# Nanobody substitutions against a bacterial DUF3768 domain-containing protein

Target, a bacterial DUF3768 domain-containing protein or one domain of it: MTKRNTKLIAQQNDLFRQNYGDTNAQKETGIQGQYCITPGISEMPILEQFKITMAVRNFNNFNKDNDPYGEHDMGSFKHNAESIFWKIDCYDLNYEYGSEDPSDLSKTRRVLTVMCAHEY

Starting nanobody (VHH), numbered sequentially along the chain: QVQLQESGGGLVQAGGSLRLSCAASGRGVEIYSVAWFRQTPGKEREFVAAINMFIGTTLYADSVKGRLTISRGNAKNTVSLQMNVLKPDDTAVYYCAALILYGSIIQLYWGQGTQVTVSS

Backbone model:
């Protein structure tokens, strides 16, 4: 039984987020997954959507409300008048169930979702 | 599974032209919107141009208006950036970022970058 390695998970989550949308980074790091946005984001003007993803890449303001377990798997920030929320969910290789060990990259796929806070 | 690839970069003399291309691949993938960004060492990525693939609207940074044209490419799921009257200040790595429809899910990805070098 593998104990949960919170520090390694946080490092992997940080790399996945900091490389938002970068398919080459997925090959180099082995941290694979998908980068999704919700309708609230996709309905915004095109430039605002890309600015929001850049802000997600650069996010560093973790607090107890959005990072209660220290895994760096969620956060929020303001973009203009809108509250933006992002989260990383760790799944098995088929995106069907949660990963048994998020730090085991051979068994894990990540989904980072960016949304308006009211869509959460 | 989704791959986003830029091409068309290279070395060109000032006053010259280049055409960059951004292509998305993967079964069932459709580009919804594309933006081009550029980056010089030590600086943040700078917005260049964007296009909505469904309605055809475009947006340009003031620094490139009248010299660069973003358009749908000749092949499916491609976007072109025609770059005319190039200046040494246009030297950068150019990245495409795309909103991609995969089934009913909207995903956002960045390409790997293509180097454009403009000599005086």
């Amino acid at each position: 039984m593998t104990k949960r390695n919170t520090k390694l998970i946080a490092q992997q989550n940080d790399l996945f987020r900091q490389n938002y949308g970068d398919t080459n980074a997925q090959k180099e790091t082995g941290i694979q997954g998908q980068y999704c946005i919700t309708p609230g984001i996709s309905e915004m003007p095109i430039l605002e959507q890309f600015k929001i993803t850049m802000a997600v890449r650069n996010f560093n303001n973790f607090n107890k409300d959005n990072d209660p377990y220290g895994e760096h798997d969620m956060g929020s920030f303001k973009h203009n008048a809108e509250s933006i929320f992002w989260k990383i969910d760790c799944y098995d290789l088929n995106y069907e169930y949660g990963s048994e060990d998020p730090s085991d990259l051979s068994k894990t796929r990540r989904v980072l979702t960016v949304m308006c806070a009211h869509e959460y | 599974q989704v791959q986003l690839q830029e091409s068309g970069g290279g070395l060109v003399q000032a006053g010259g032209s280049l055409r960059l291309s951004c292509a998305a691949s993967g079964r069932g993938v459709e580009i919804y919107s594309v933006a081009w960004f550029r980056q010089t060492p030590g600086k943040e990525r700078e917005f260049v141009a964007a296009i909505n693939m469904f309605i055809g609207t475009t947006l340009y940074a003031d620094s490139v208006k009248g010299r660069l044209t973003i358009s749908r490419g000749n092949a499916k799921n491609t976007v072109s950036l025609q770059m005319n009257v190039l200046k040494p200040d246009d030297t950068a790595v150019y990245y495409c970022a795309a909103l991609i429809l995969y089934g009913s899910i909207i995903q956002l990805y960045w390409g790997q970058g293509t180097q454009v070098t403009v000599s005086s």

Nothing here was measured: the structures were computed, and every statement about binding was inferred from them.

## CDR3 around target F50

The first mutant, A97→D, was predicted to bind worse than the starting nanobody. A97, in the binder's CDR3, had packed against target F50, and with aspartate there the complex could not be modelled reliably. A carboxylate is costly to strip of water and probably suited this aromatic surface poorly. The starting sequence remained the working design.

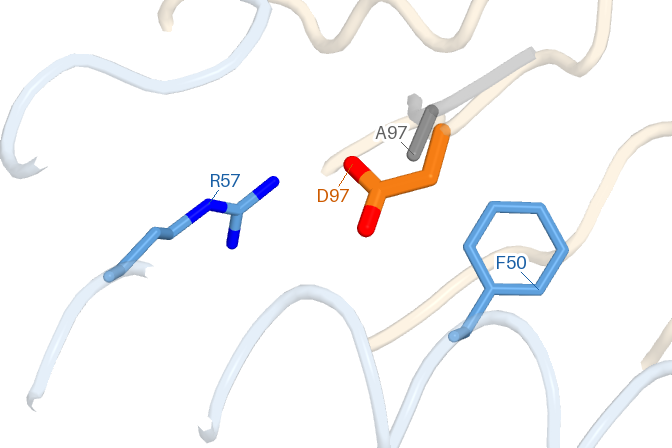
A97→D is shown with target F50 and R57, with the old side chain in gray, the new one in orange and target residues in blue. The close-ups each come from a single predicted structure, whose polar contacts are dashed; a bond that most other predictions lack is treated as absent in the text.

L99→R was also predicted to weaken binding. The binder's L99 had rested against target Q49 and F50, whereas the arginine mutant gave no dependable binding arrangement. Its long, charged side chain may have been hard to accommodate there.

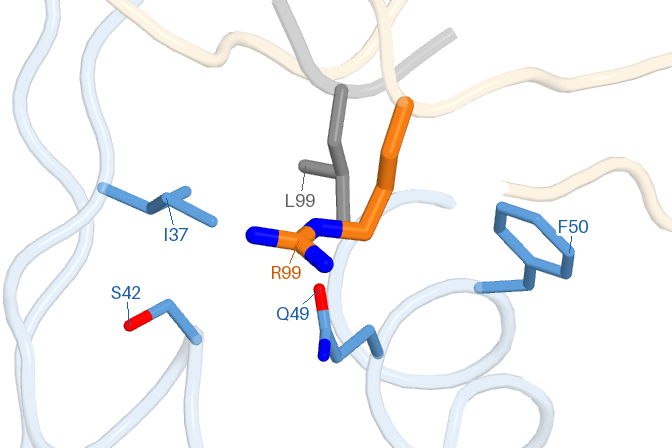
L99→R is drawn with target I37, S42, Q49 and F50.

L99→T was predicted to strengthen binding greatly. Threonine kept the contact with target F50 and gave up the one with Q49. Elsewhere, binder F37 gained packing on target L47, binder I106 on target S42 and binder L108 on target I37, while binder L59 drew away from target L47. The shorter side chain plausibly let its neighbours settle closer to the target. This mutant became the working design.

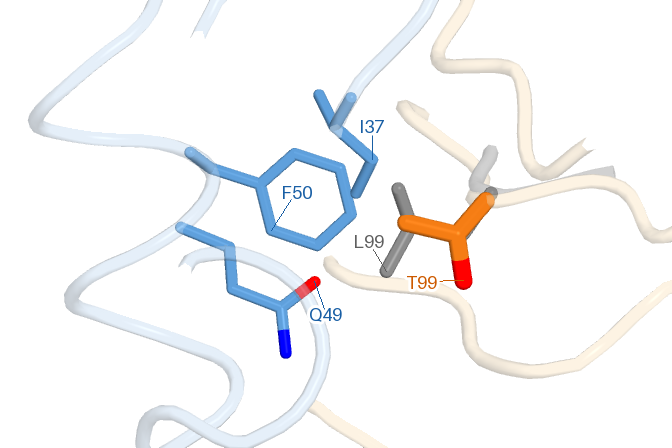
L99→T appears beside target I37, Q49 and F50.

## The target's Y35–I37 strand and nearby helices

V29→I + V34→A + I106→Y left predicted binding about the same. The binder's two CDR1 positions made little or no contact with either side chain. In CDR3, Y106 did what isoleucine had done, forming a backbone hydrogen bond with target I37 and packing on target I37 and S42. Binder Q112 lost a hydrogen bond to target N24. An aromatic ring seemed tolerable at 106 in this combination, but none of the three substitutions was kept.

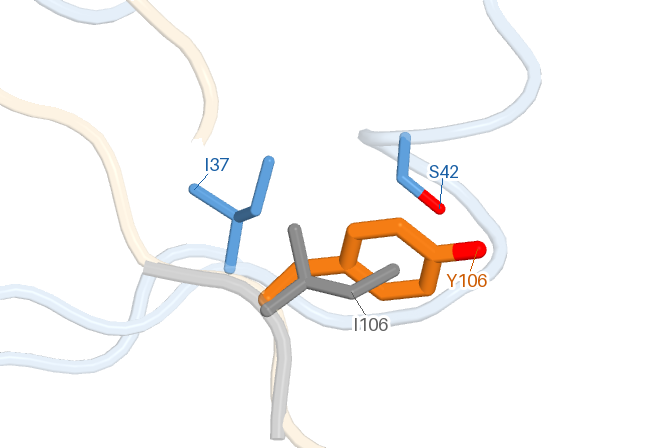
I106→Y is shown with target I37 and S42.

The calculation disfavored L108→H. The binder's leucine had packed among target Y20, I37, F50 and T53, with its backbone hydrogen-bonded to target Y35. Histidine retained all of this and added packing on target Q49 and hydrogen bonds to Y20 and Q49, although binder Y109 lost its packing on target Y35. The new bonds may not have repaid the cost of burying a polar ring in a largely hydrophobic site.

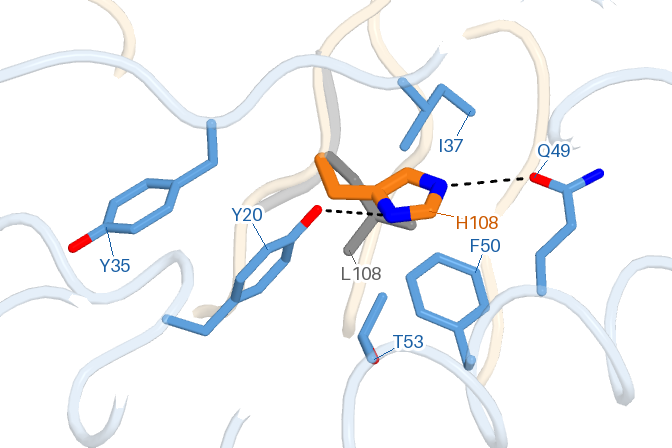
L108→H is drawn among target Y20, Y35, I37, Q49, F50 and T53.

I106→A was expected to be a weaker binder than the working design. The backbone hydrogen bond to target I37 survived, but alanine no longer packed on target I37 or S42. Binder Q107 gained a contact with target C36, apparently too little to compensate. Position 106 therefore seemed to contribute through its side chain as well as its backbone.

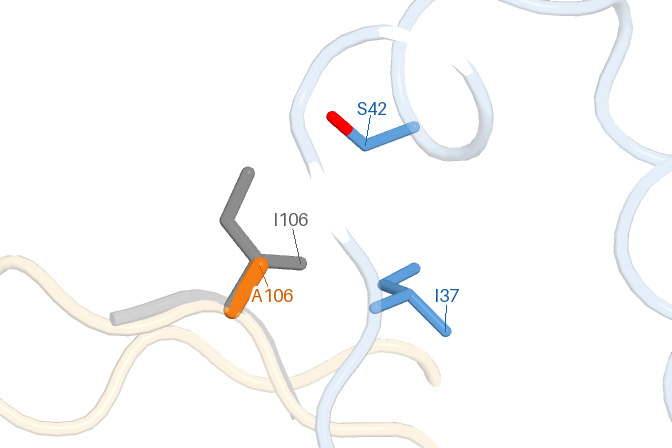
I106→A appears with target I37 and S42.

In CDR2, L59→G was predicted to weaken binding. The binder's leucine had only grazed target L47, and glycine made no lasting contact. So small a change in contacts hardly explained the result, though glycine may also have loosened the local backbone.

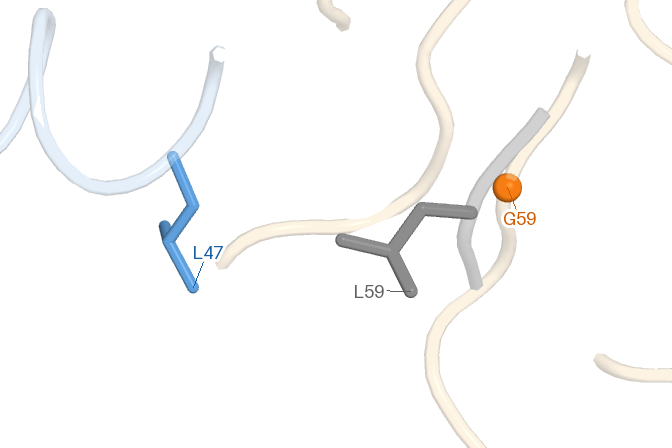
L59→G is shown beside target L47.

A35→S + A97→T + I106→M was predicted to bind far worse. The binder's two alanines had both packed on target F50, and I106 had lain against target I37 and S42, but the mutant could not be placed on the target with any certainty. Two hydroxyls introduced beside a phenyl ring were a possible cause, although their effect could not be separated from the methionine's.

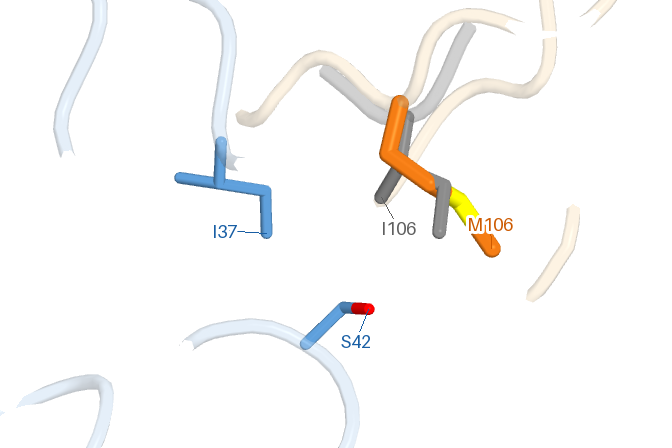
I106→M is drawn with target I37 and S42.

## CDR1 and CDR3 near target S42

Y32→K was favored by the calculation. Tyrosine and lysine at this binder CDR1 position both only brushed target S42, so the contacts offered no clear explanation. A flexible, charged side chain may simply have suited the edge of the interface. K32 joined T99 in the working design.

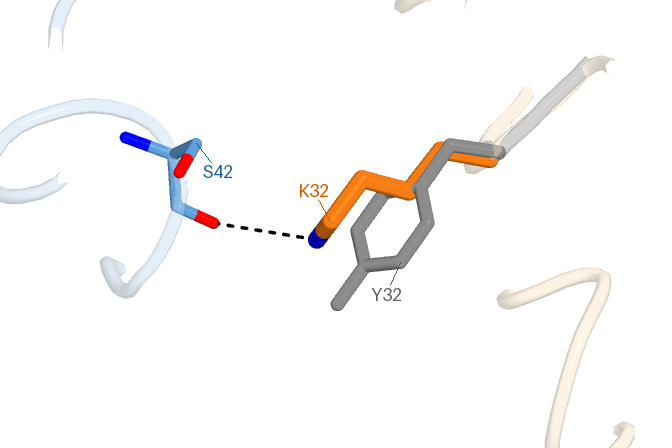
Y32→K appears beside target S42.

T99→I + L108→Y + Y109→F was expected to be a much weaker binder. In the working design, T99 had lightly touched target I37, Q49 and F50, L108 had filled the site bounded by target Y20, I37, Q49, F50 and T53, and Y109 had lain on target G21, T23 and Y35. No trustworthy complex emerged for the mutant. Losing the hydroxyl at 99 or burying one at 108 could have hurt, but no single substitution could be blamed.

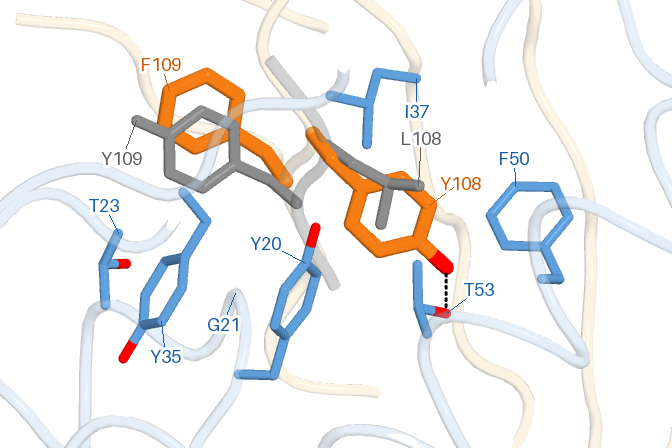
L108→Y and Y109→F are shown with target Y20, G21, T23, Y35, I37, F50 and T53.

I106→H + L108→F + Y109→L was predicted to strengthen binding. H106 kept the contacts of isoleucine and added packing on target P39 and a hydrogen bond to target S42. F108 packed on target I37, I46, Q49, F50 and T53, giving up target Y20 and the backbone bond to Y35, while L109 touched only target G21. Binder K32 now hydrogen-bonded to target S42, and binder T99 packed against that serine. Binder A35 shifted from target F50 to I46, binder A97 left F50, and binder W110 lost a hydrogen bond to target T53. A polar ring by the serine and a nonpolar ring in the hydrophobic site made chemical sense, but the credit belonged to the three substitutions together. All entered the working design.

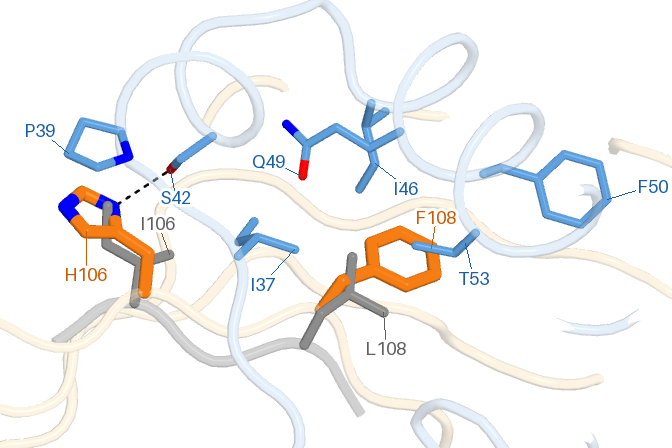
L108→F and I106→H are drawn with target I37, P39, S42, I46, Q49, F50 and T53.

T99→Y was strongly disfavored by the calculation. The binder's threonine had packed on target S42 and Q49 and hydrogen-bonded to Q49, whereas tyrosine packed on target I37 and S42 and lost Q49 altogether. Binder K32 and H106 both lost their hydrogen bonds to target S42, and H106 came off target P39. Despite new packing on target Y20, Y35 and C36, the bulky ring appeared to disrupt the polar contacts around it.

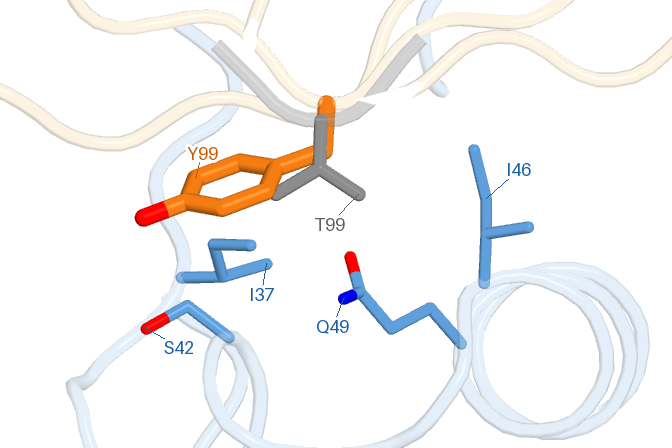
T99→Y appears among target I37, S42, I46 and Q49.

## The surface around target I46 and Q49

S33→R + F108→L + L109→K was predicted to weaken binding sharply. Binder S33 had packed on target I46, F108 had occupied the site beside target F50, and L109 had touched target G21. The mutant's placement was too uncertain to read contacts from. Since leucine had served at 108 in earlier designs, the two long, charged side chains were plausible suspects, though neither was tested alone.

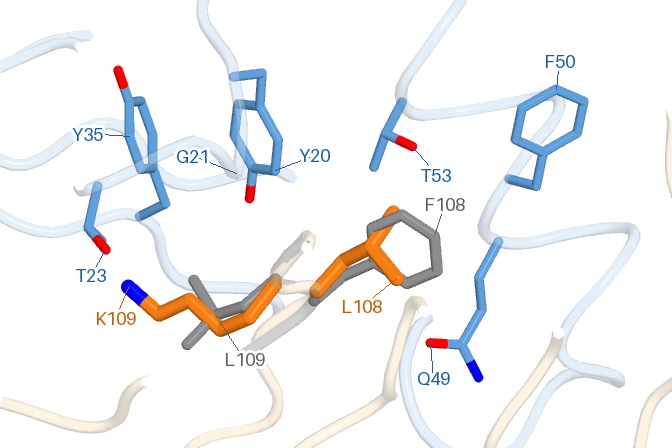
F108→L and L109→K are shown with the mutant laid onto the working design's pose, beside target Y20, G21, T23, Y35, Q49, F50 and T53.

A50→K, in the binder's CDR2, was predicted to bind much worse. Alanine had made only slight contact with target I46. Lysine packed against it, but binder S33 lost its own contact with that isoleucine. The added bulk and charge probably fitted this hydrophobic surface badly.

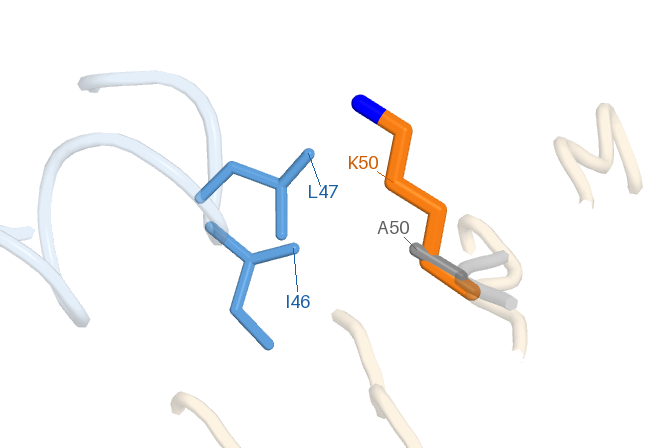
A50→K is drawn beside target I46 and L47.

The reversion K32→Y was expected to give a far weaker binder. Lysine had been hydrogen-bonded to target S42, while tyrosine found no stable contact. Binder T99 also lost its packing on target S42 and Q49, and binder H106 its packing on target P39, with new packing appearing on target Y20, Y35 and C36. This suggested that K32 helped to hold CDR3 against the S42 region.

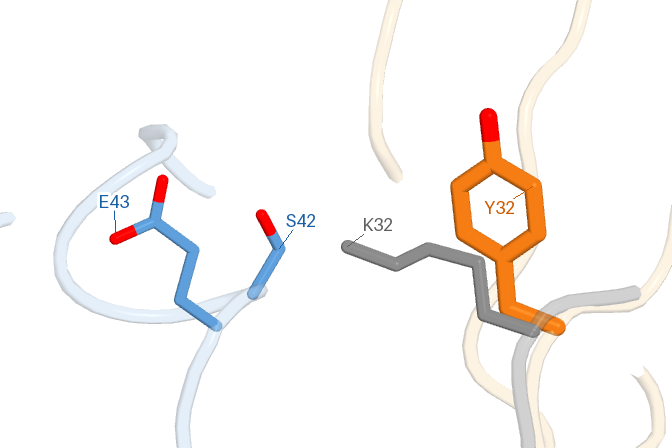
K32→Y appears with target S42 and E43.

A98→P + T99→I + L109→F was heavily disfavored by the calculation. Binder A98 had just reached target I46, T99 had hydrogen-bonded to target Q49, and L109 had rested on target G21. No convincing complex was obtained for the mutant. Proline could have distorted the base of CDR3, and isoleucine had no hydroxyl to offer Q49, but their separate effects were unknown.

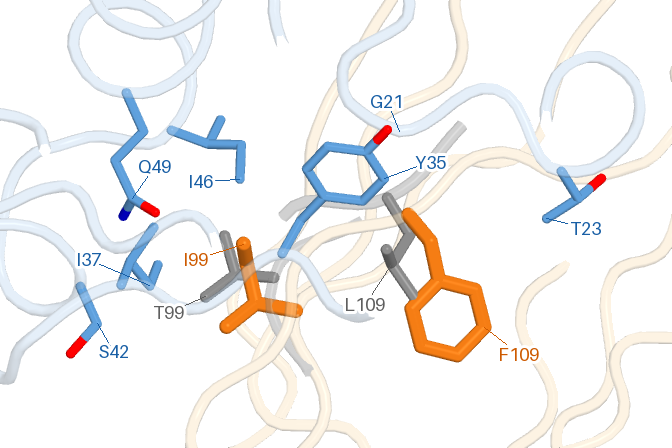
T99→I and L109→F are shown with target G21, T23, Y35, I37, S42, I46 and Q49.

T99→S made essentially no difference to predicted binding. Serine kept the hydrogen bond to target Q49 but lost threonine's packing on target S42 and Q49, while binder I105 gained contact with target C36. Small size and a hydroxyl thus seemed to matter more than threonine's methyl group. The working design retained T99.

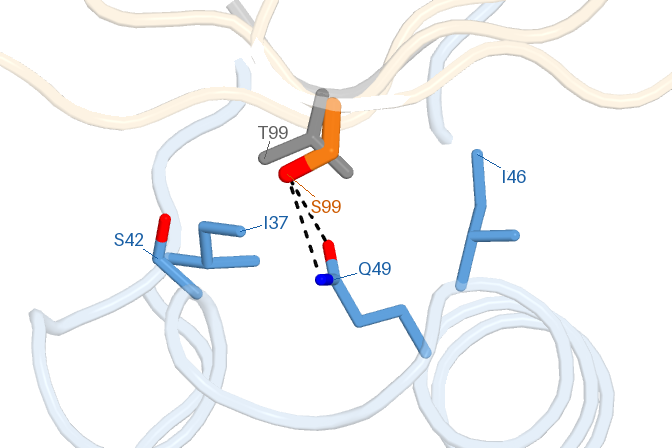
T99→S is drawn with target I37, S42, I46 and Q49.

## CDR3 along target G21 and Y35

A97→P + Q107→Y + L109→Y was predicted to bind worse. P97 skimmed target F50 where alanine had skimmed I46. Y107 traded glutamine's hydrogen bond to the target Y35 backbone for packing on target Q34 and C36. Y109 extended from target G21 to T23 and Y35, hydrogen-bonding to the Y35 backbone. Binder F108 gained packing on target Y20 and a backbone bond with Y35, and binder K32 bonded to the target S42 backbone. However, binder T99 lost its packing on target S42 and Q49. Extra contacts did not bring better predicted binding, and the responsible substitution remained unclear.

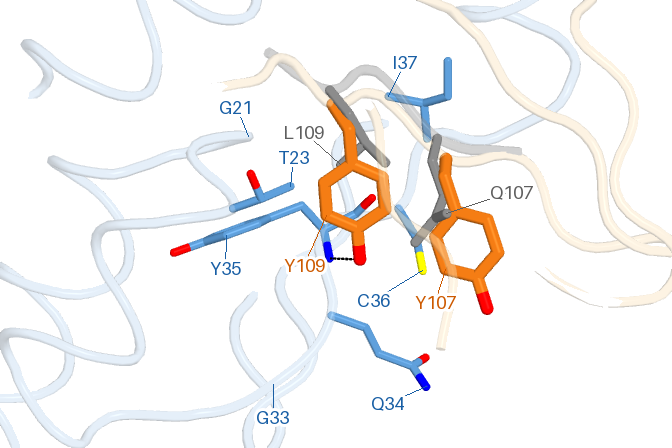
L109→Y and Q107→Y appear with target G21, T23, G33, Q34, Y35, C36 and I37.

F54→S + H106→Y + L109→Y was expected to be a much weaker binder. Binder position 54 made no persistent contact either way. Y106 kept histidine's packing and its backbone bond to target I37, but not its hydrogen bond to target S42. Y109 again spread over target T23 and Y35, and binder F108 regained target Y20 and the Y35 backbone bond. Meanwhile binder K32 lost its bond to target S42, and binder T99 its packing on target S42 and Q49. Tyrosine at 106 had been tolerated in an earlier combination, so the loss may have reflected this particular set of neighbours around S42.

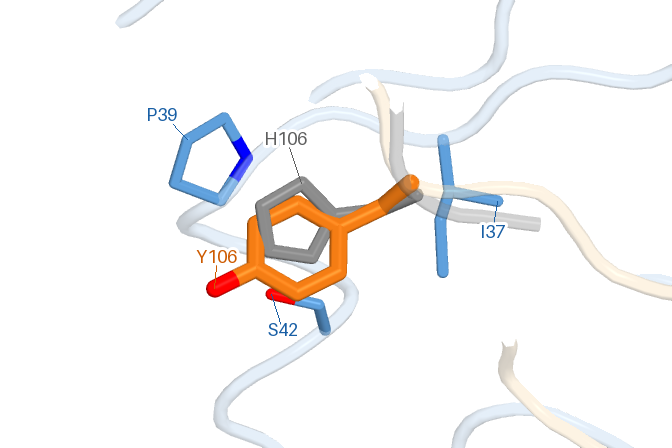
H106→Y is shown with target I37, P39 and S42.

## The interface as a whole

The best design carried Y32→K + L99→T + I106→H + L108→F + Y109→L. It was predicted to bind far better than the starting nanobody, with a confidently modelled interface.

Its sequence: QVQLQESGGGLVQAGGSLRLSCAASGRGVEIKSVAWFRQTPGKEREFVAAINMFIGTTLYADSVKGRLTISRGNAKNTVSLQMNVLKPDDTAVYYCAATILYGSIHQFLWGQGTQVTVSS

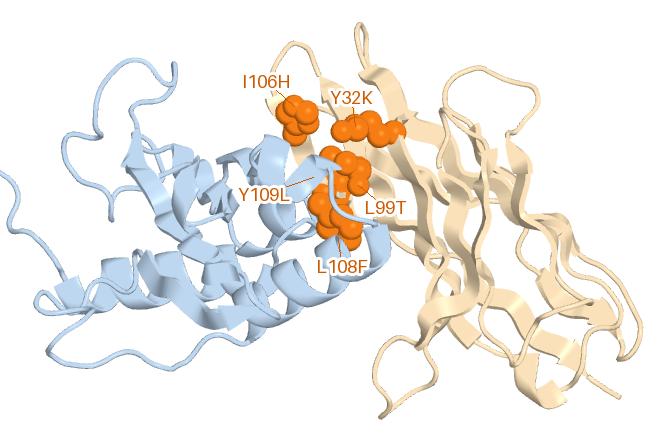
The whole final complex is shown with the target in pale blue, the binder in pale orange and the side chains that differ from the start as orange spheres.

The predictions favored a binder that combined hydrophobic packing with a few polar contacts at target S42 and Q49. Binder position 99 called for a small hydroxyl-bearing residue, threonine or serine, and position 32 for lysine over tyrosine. Position 106 needed a side chain large enough to pack on target I37 and S42, with histidine also able to hydrogen-bond to the serine. Position 108 suited leucine or phenylalanine against target I37, F50 and T53. Around these, binder F37, F47 and L59 covered target L47, binder S33 and A35 met target I46, and the backbones of binder H106 and W110 bonded to target I37 and G21.

The calculations disfavored aspartate at binder position 97, lysine at 50, leucine, arginine or tyrosine at 99, histidine at 108, and trimming 106 to alanine or 59 to glycine. Mutants that gained packing near target Y20 and Y35 while giving up contacts at S42 were repeatedly predicted to bind worse.